# Nanobody mutations at an acidic face of a gammaproteobacterial secreted protein

The target, a secreted protein from Gammaproteobacteria, presented a site where aromatic and aliphatic side chains lay among many carboxylates. Covering such a surface strips water from charged groups, a cost that new interactions must repay. Every statement about binding here rests on a computed assessment of a predicted structure, not on measurement.

Target sequence: MHKLFLLKSIAILLVFSPQSYAHFPLMNCYYEEANVTCQAGYSDGSSAIDYVVKMYDYEDNLIAKATTDKASKATFSHPNQDFYLIFDAGHESPVEVDIVEIKKR

Starting nanobody: EVQVVESGGGLVQPGGSLRLSCAASGFTLGSDDIRMGWYRQAPGNQHERVAIISTKGNTHYPDSVKGRFTISRDNAKNTGYLQMNSLKSEDTAVYYCATTRITLEDVLPKYWGQGTQVTVSS

Predicted complex (target, then binder):
Amino acid sequence: MHKLFLLKSIAILLVFSPQSYAHFPLMNCYYEEANVTCQAGYSDGSSAIDYVVKMYDYEDNLIAKATTDKASKATFSHPNQDFYLIFDAGHESPVEVDIVEIKKR
Amino acid sequence: EVQVVESGGGLVQPGGSLRLSCAASGFTLGSDDIRMGWYRQAPGNQHERVAIISTKGNTHYPDSVKGRFTISRDNAKNTGYLQMNSLKSEDTAVYYCATTRITLEDVLPKYWGQGTQVTVSS
């Protein structure tokens, strides 16, 4: 007779699983005409608006910055050198996009 | 405290192979915010990047070594490697390991080793 209450209790506990969120920053970058465009975001589908994305050369010098727009996109002119990009939203590990990950659209 | 030390250099014949090691101390090489690379410098030249391994394990090679060199990490040993195959005389140089912790900084600091000599000669 009490088995139904046990199932409801278990379901309530599973719904209230740990207070942590599966919330990881993500970024995908691609070539688009004469530009490199990066779409930033989070694993839960939320937007990344007004965040700085940084472009580095392989000597690890900053060569450009761009801010994500309302579509969560940051756009760079294609540099004349090899580069990689960093999106760091603060509390999570930074997202690195290396040049080999960047595809033409 | 934070240190990388290269080893495994030496004299080798053309077509031969060599494996360089990059031993890290004072930090964890396999951290998700550490990039590692191998660079080389021949006398009178600027340094040349020859291999990069990203925080996600993605690799990058210039055309001069692509297909012949392989960068890797062994997290259990806190050591990076450069496997060099099909060596050519133009691969003769001092080879350096360098690590970078990525951050919000505008200029990312790089920790260099002292270098190891590789000589490819018949």

Residues were numbered sequentially along each chain, without an antibody scheme. Each mutant was compared with the baseline, the best design up to that point.

## L104→G and L108→Y

In the binder's CDR3, L104 lay against target D88 and L108 against target D60. Together, L104→G and L108→Y were predicted to strengthen the complex, and both entered the baseline. The G104 backbone hydrogen-bonded to target K54, Y56 and D88, while Y108 stayed on D60. Glycine may have let the loop approach more closely, although neither mutation was tested alone.

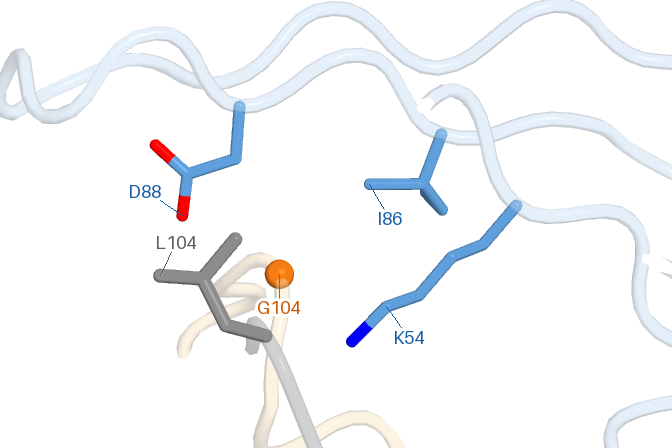
L104→G near target K54, I86 and D88, with the old side chain gray, the new one orange and target residues blue. Throughout, dashed lines are the polar contacts of just the one model drawn; the text follows the consensus of the predictions, so the two can differ.

## I52→Y and S54→Y

In CDR2, I52 rested on target Y58 and S54 hydrogen-bonded to target D98. Changing both to tyrosine was computed to be strongly destabilizing for binding. No reliable pose emerged; the two rings may have been too bulky.

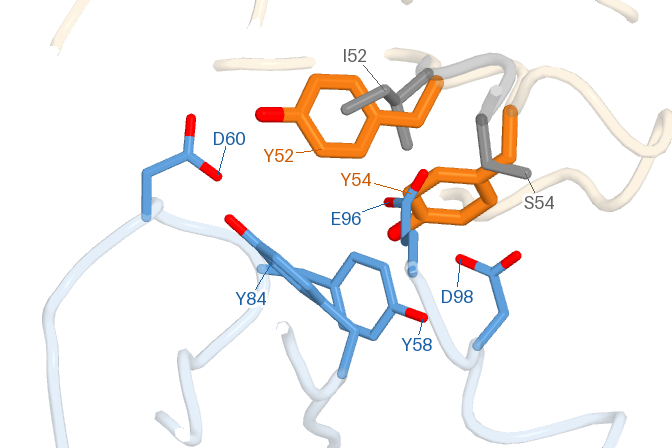
I52→Y and S54→Y overlaid on the baseline pose, with target Y58, D60, Y84, E96 and D98.

## S54→K and T103→N

This mutant replaced S54, the partner of target D98, and CDR3 residue T103, which grazed target I86, D88 and P94. Predicted binding was severely impaired. The binder could not be placed confidently, so contacts offered no explanation.

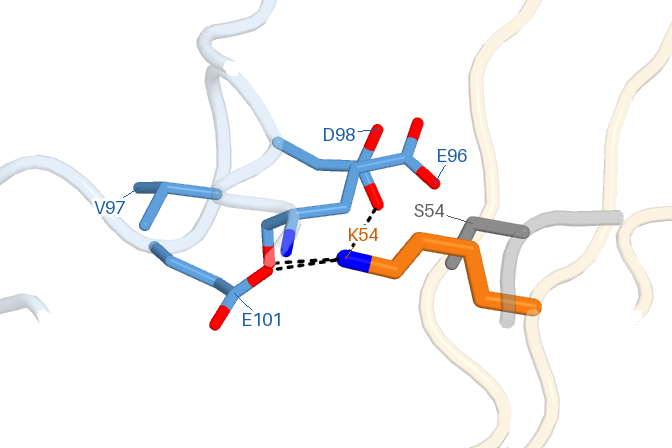
S54→K near target E96, V97, D98 and E101.

## H60→Y and G104→N

H60 in CDR2 touched target Y58 and hydrogen-bonded to target D82, while G104 bonded through its backbone. After H60→Y and G104→N, the binder was expected to hold the target far more loosely than the baseline did. Its placement was uncertain, and either larger side chain might have caused crowding.

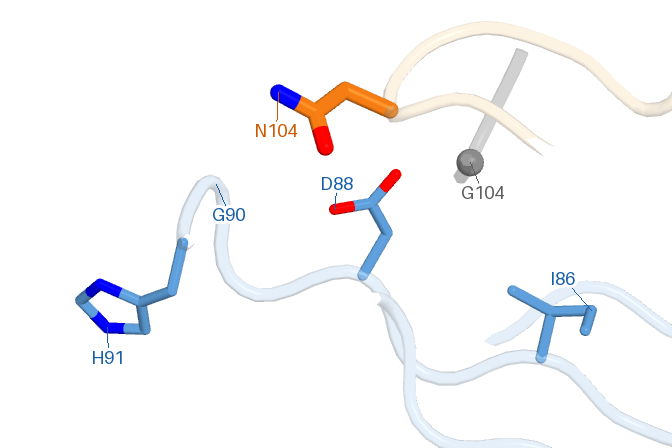
G104→N near target I86, D88, G90 and H91.

## Y108→H

Y108 in CDR3 lay against target D60. With Y108→H, the binder was predicted to bind more avidly, and this mutant became the baseline. Histidine only brushed D60, suggesting that a large ring against this carboxylate was unnecessary.

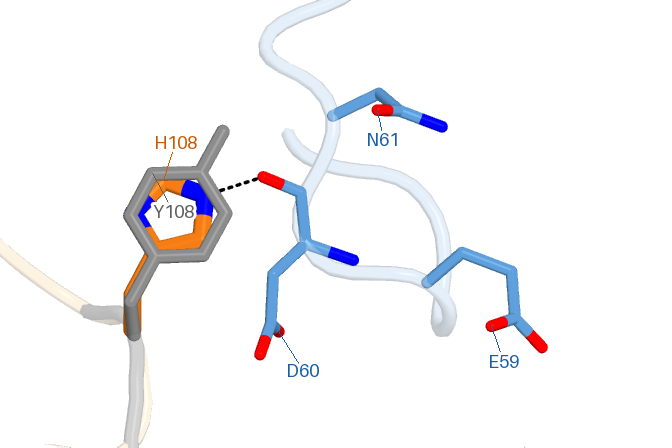
Y108→H near target E59, D60 and N61.

## R35→E

R35 in CDR1 leaned on target Y84 and E96 and formed a salt bridge with the latter. R35→E was expected to weaken the complex greatly. No dependable pose was found, plausibly because the reversal set one carboxylate against another.

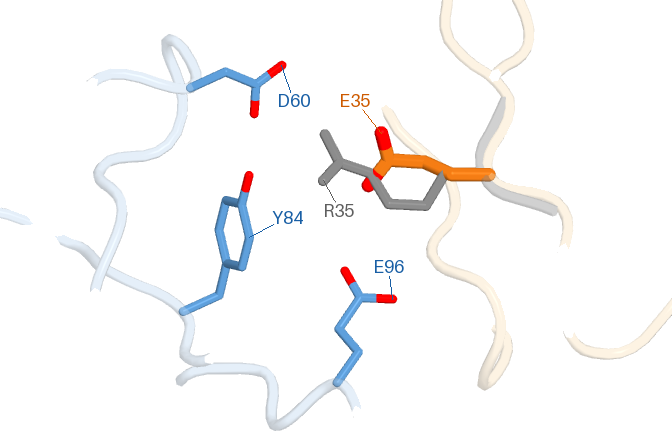
R35→E overlaid on the baseline pose, with target D60, Y84 and E96.

## S54→L and G104→Y

Binder S54 hydrogen-bonded to target D98, and the G104 backbone to target K54. The computed verdict on S54→L with G104→Y was a marked destabilization of binding. Y104 made backbone bonds to target K54 and D88, but L54 met target E96 and D98 without a hydrogen bond. Binder R49 and I52 also lost contact with target Y58, so the added bulk may have shifted the interface.

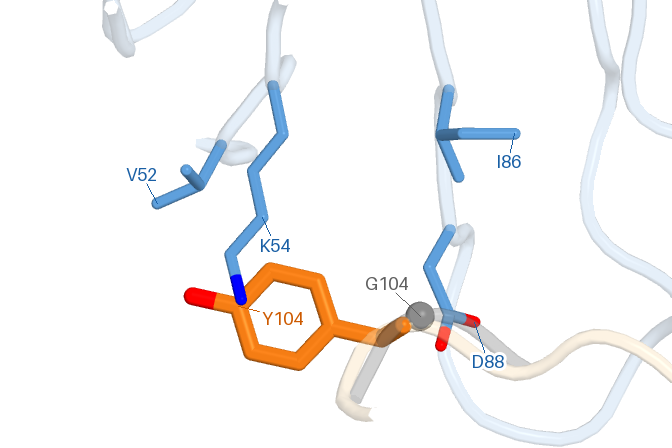
G104→Y near target V52, K54, I86 and D88.

## S54→T and I102→V

These conservative mutations altered S54, bonded to target D98, and CDR3 residue I102, seated on target I86 and P94. Modelled binding was much poorer. T54 touched target E96 and D98 but lacked the hydrogen bond, and V102 scarcely reached I86 and P94. Either the polar or the hydrophobic loss could have been responsible.

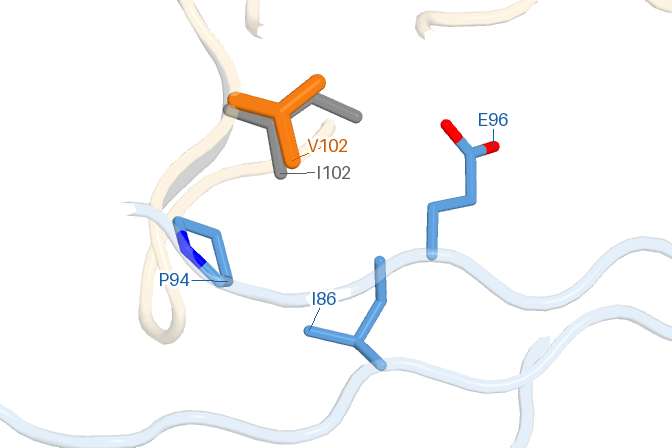
I102→V near target I86, P94 and E96.

## R35→F and G104→S

Binder R35 paired with target E96, and the G104 backbone with target K54. After R35→F and G104→S, the predicted hold on the target was far looser than the baseline's. No pose was trustworthy. Phenylalanine cannot form a salt bridge, though the serine may also have contributed.

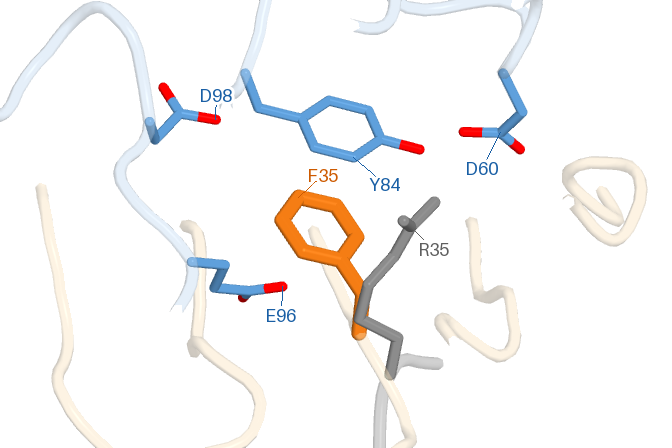
R35→F near target D60, Y84, E96 and D98.

## R35→Y

Here binder R35, which contacted target Y84 and E96, was changed alone. With R35→Y, the binder was expected to bind much less avidly. The complex had no well-defined geometry. A ring and hydroxyl apparently could not substitute for arginine's positive charge, consistent with the other replacements at this position.

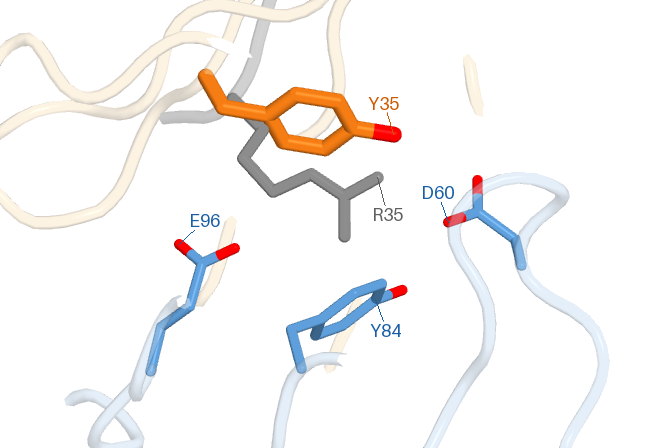
R35→Y overlaid on the baseline pose, with target D60, Y84 and E96.

## I52→V and H108→N

Binder I52 rested on target Y58, while H108 skimmed target D60. I52→V with H108→N was predicted to strengthen the complex, and both were carried forward. V52 retained the Y58 contact, and N108 lightly touched target Y56. Smaller side chains may have fitted more easily, but the contacts did not explain the gain or assign it to either mutation.

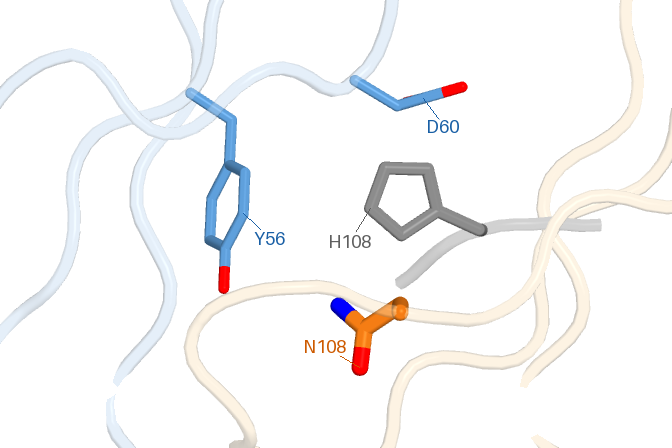
H108→N near target Y56 and D60.

## N58→R and E105→M

N58 in CDR2 touched target D98 and V100 and hydrogen-bonded to E101; the backbone of E105 in CDR3 bonded to target Y56. N58→R with E105→M was computed to destabilize binding substantially. R58 gained a salt bridge to E101 but left D98 and V100, while M105 kept the backbone bond. The new charge pair may not have offset the lost packing and a broken bridge between binder R49 and target E59.

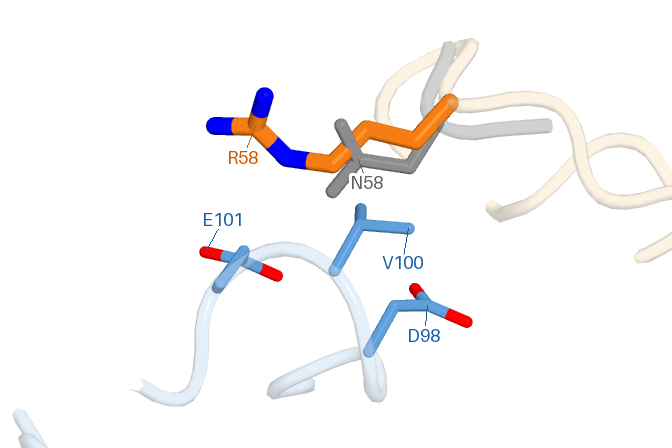
N58→R near target D98, V100 and E101.

## S54→R and I102→H

Binder S54 bonded to target D98, and I102 covered target I86, P94 and E96. In predicted binding, the S54→R and I102→H mutant was heavily impaired. R54 formed salt bridges with target D60 and E96, and H102 lay on target Y56 and I86. Binder R35 lost its packing on E96 and its bridge to target D98, suggesting that the two arginines competed for one acidic patch.

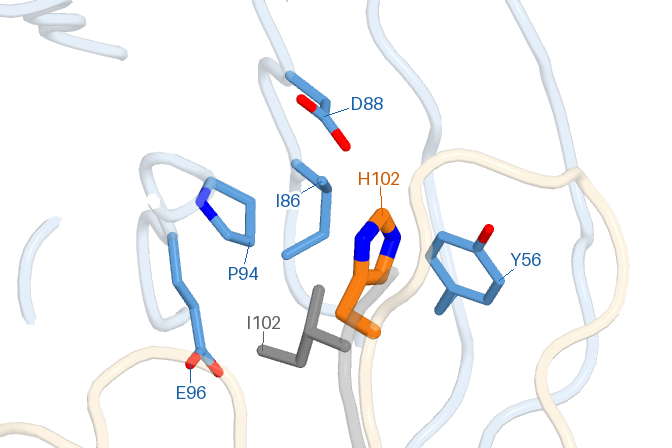
I102→H near target Y56, I86, D88, P94 and E96.

## H60→L and K110→S

Binder H60 engaged target Y58 and D82, while K110 in CDR3 formed a salt bridge with target D60 and bonded to the target E59 backbone. After H60→L and K110→S, the modelled grip was far weaker than the baseline's. L60 touched target Y58 and I99, and S110 hydrogen-bonded to D60. These contacts probably compensated poorly for the lost D82 hydrogen bond and D60 salt bridge.

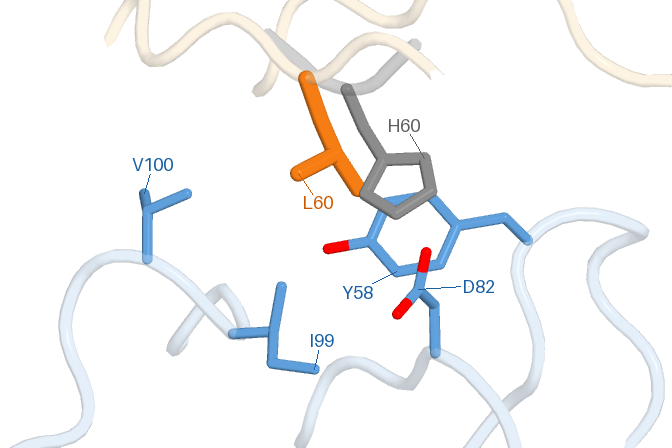
H60→L near target Y58, D82, I99 and V100.

## I102→Y and D106→L

In CDR3, I102 sat on target I86, P94 and E96, while D106 formed salt bridges with target K54 and K65 and a backbone bond to Y56. With I102→Y and D106→L, the binder was predicted to bind far less avidly. Y102 still reached I86 and P94, but L106 touched only target Y84. Losing the lysine pairings was a likely cause, though it was not isolated.

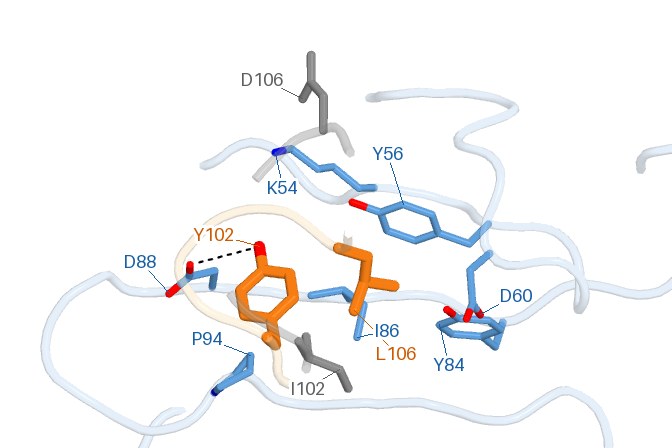
I102→Y and D106→L near target K54, Y56, Y84, I86 and P94.

## S54→R and D106→R

Arginine replaced both binder S54, bonded to target D98, and D106, paired with target K54 and K65. The combination was expected to weaken the complex sharply. No credible pose resulted; R106 may have repelled the lysines while R54 crowded binder R35.

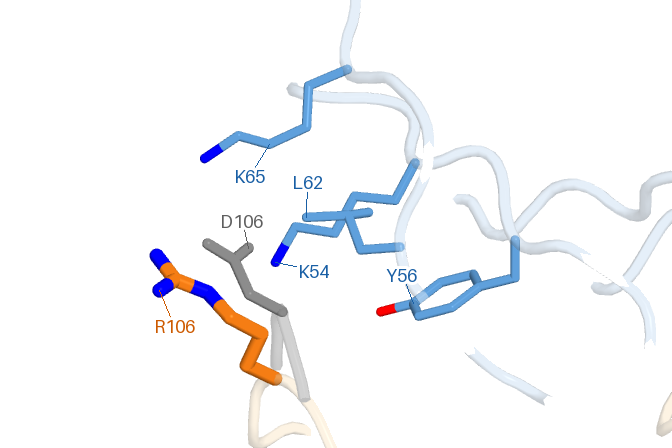
D106→R overlaid on the baseline pose, with target K54, Y56, L62 and K65.

## L104→G, I52→V and L108→N combined

The highest-ranked design carried these three mutations and was predicted to bind far better than the starting nanobody, with a confidently modelled interface.

Final sequence: EVQVVESGGGLVQPGGSLRLSCAASGFTLGSDDIRMGWYRQAPGNQHERVAVISTKGNTHYPDSVKGRFTISRDNAKNTGYLQMNSLKSEDTAVYYCATTRITGEDVNPKYWGQGTQVTVSS

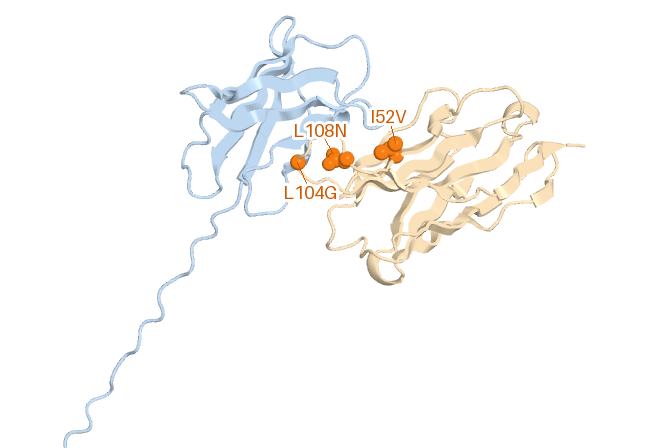
The final complex, with the target pale blue, the binder pale orange and side chains that differ from the start as orange spheres.

The predictions favored matching charges locally. Binder R35 faced target E96 and D98, R49 faced E59, K56 faced E101 and K110 faced D60, whereas the target's K54 and K65 were met by acidic binder D106. Of these, only R35 was tested alone. Nonpolar contact came from binder I102 on target I86 and P94 and from binder V52 on target Y58. Binder S54, N58 and H60 supplied hydrogen bonds to target carboxylates.

The preferred designs also had glycine at binder position 104 and a modest polar side chain at 108. The predictions argued against removing the charge at 35 and, on the evidence of paired mutations only, against enlarging 54 or 104, or replacing H60, I102 or D106. Despite the site's acidity, every mutant that added a lysine or arginine was predicted to bind much worse.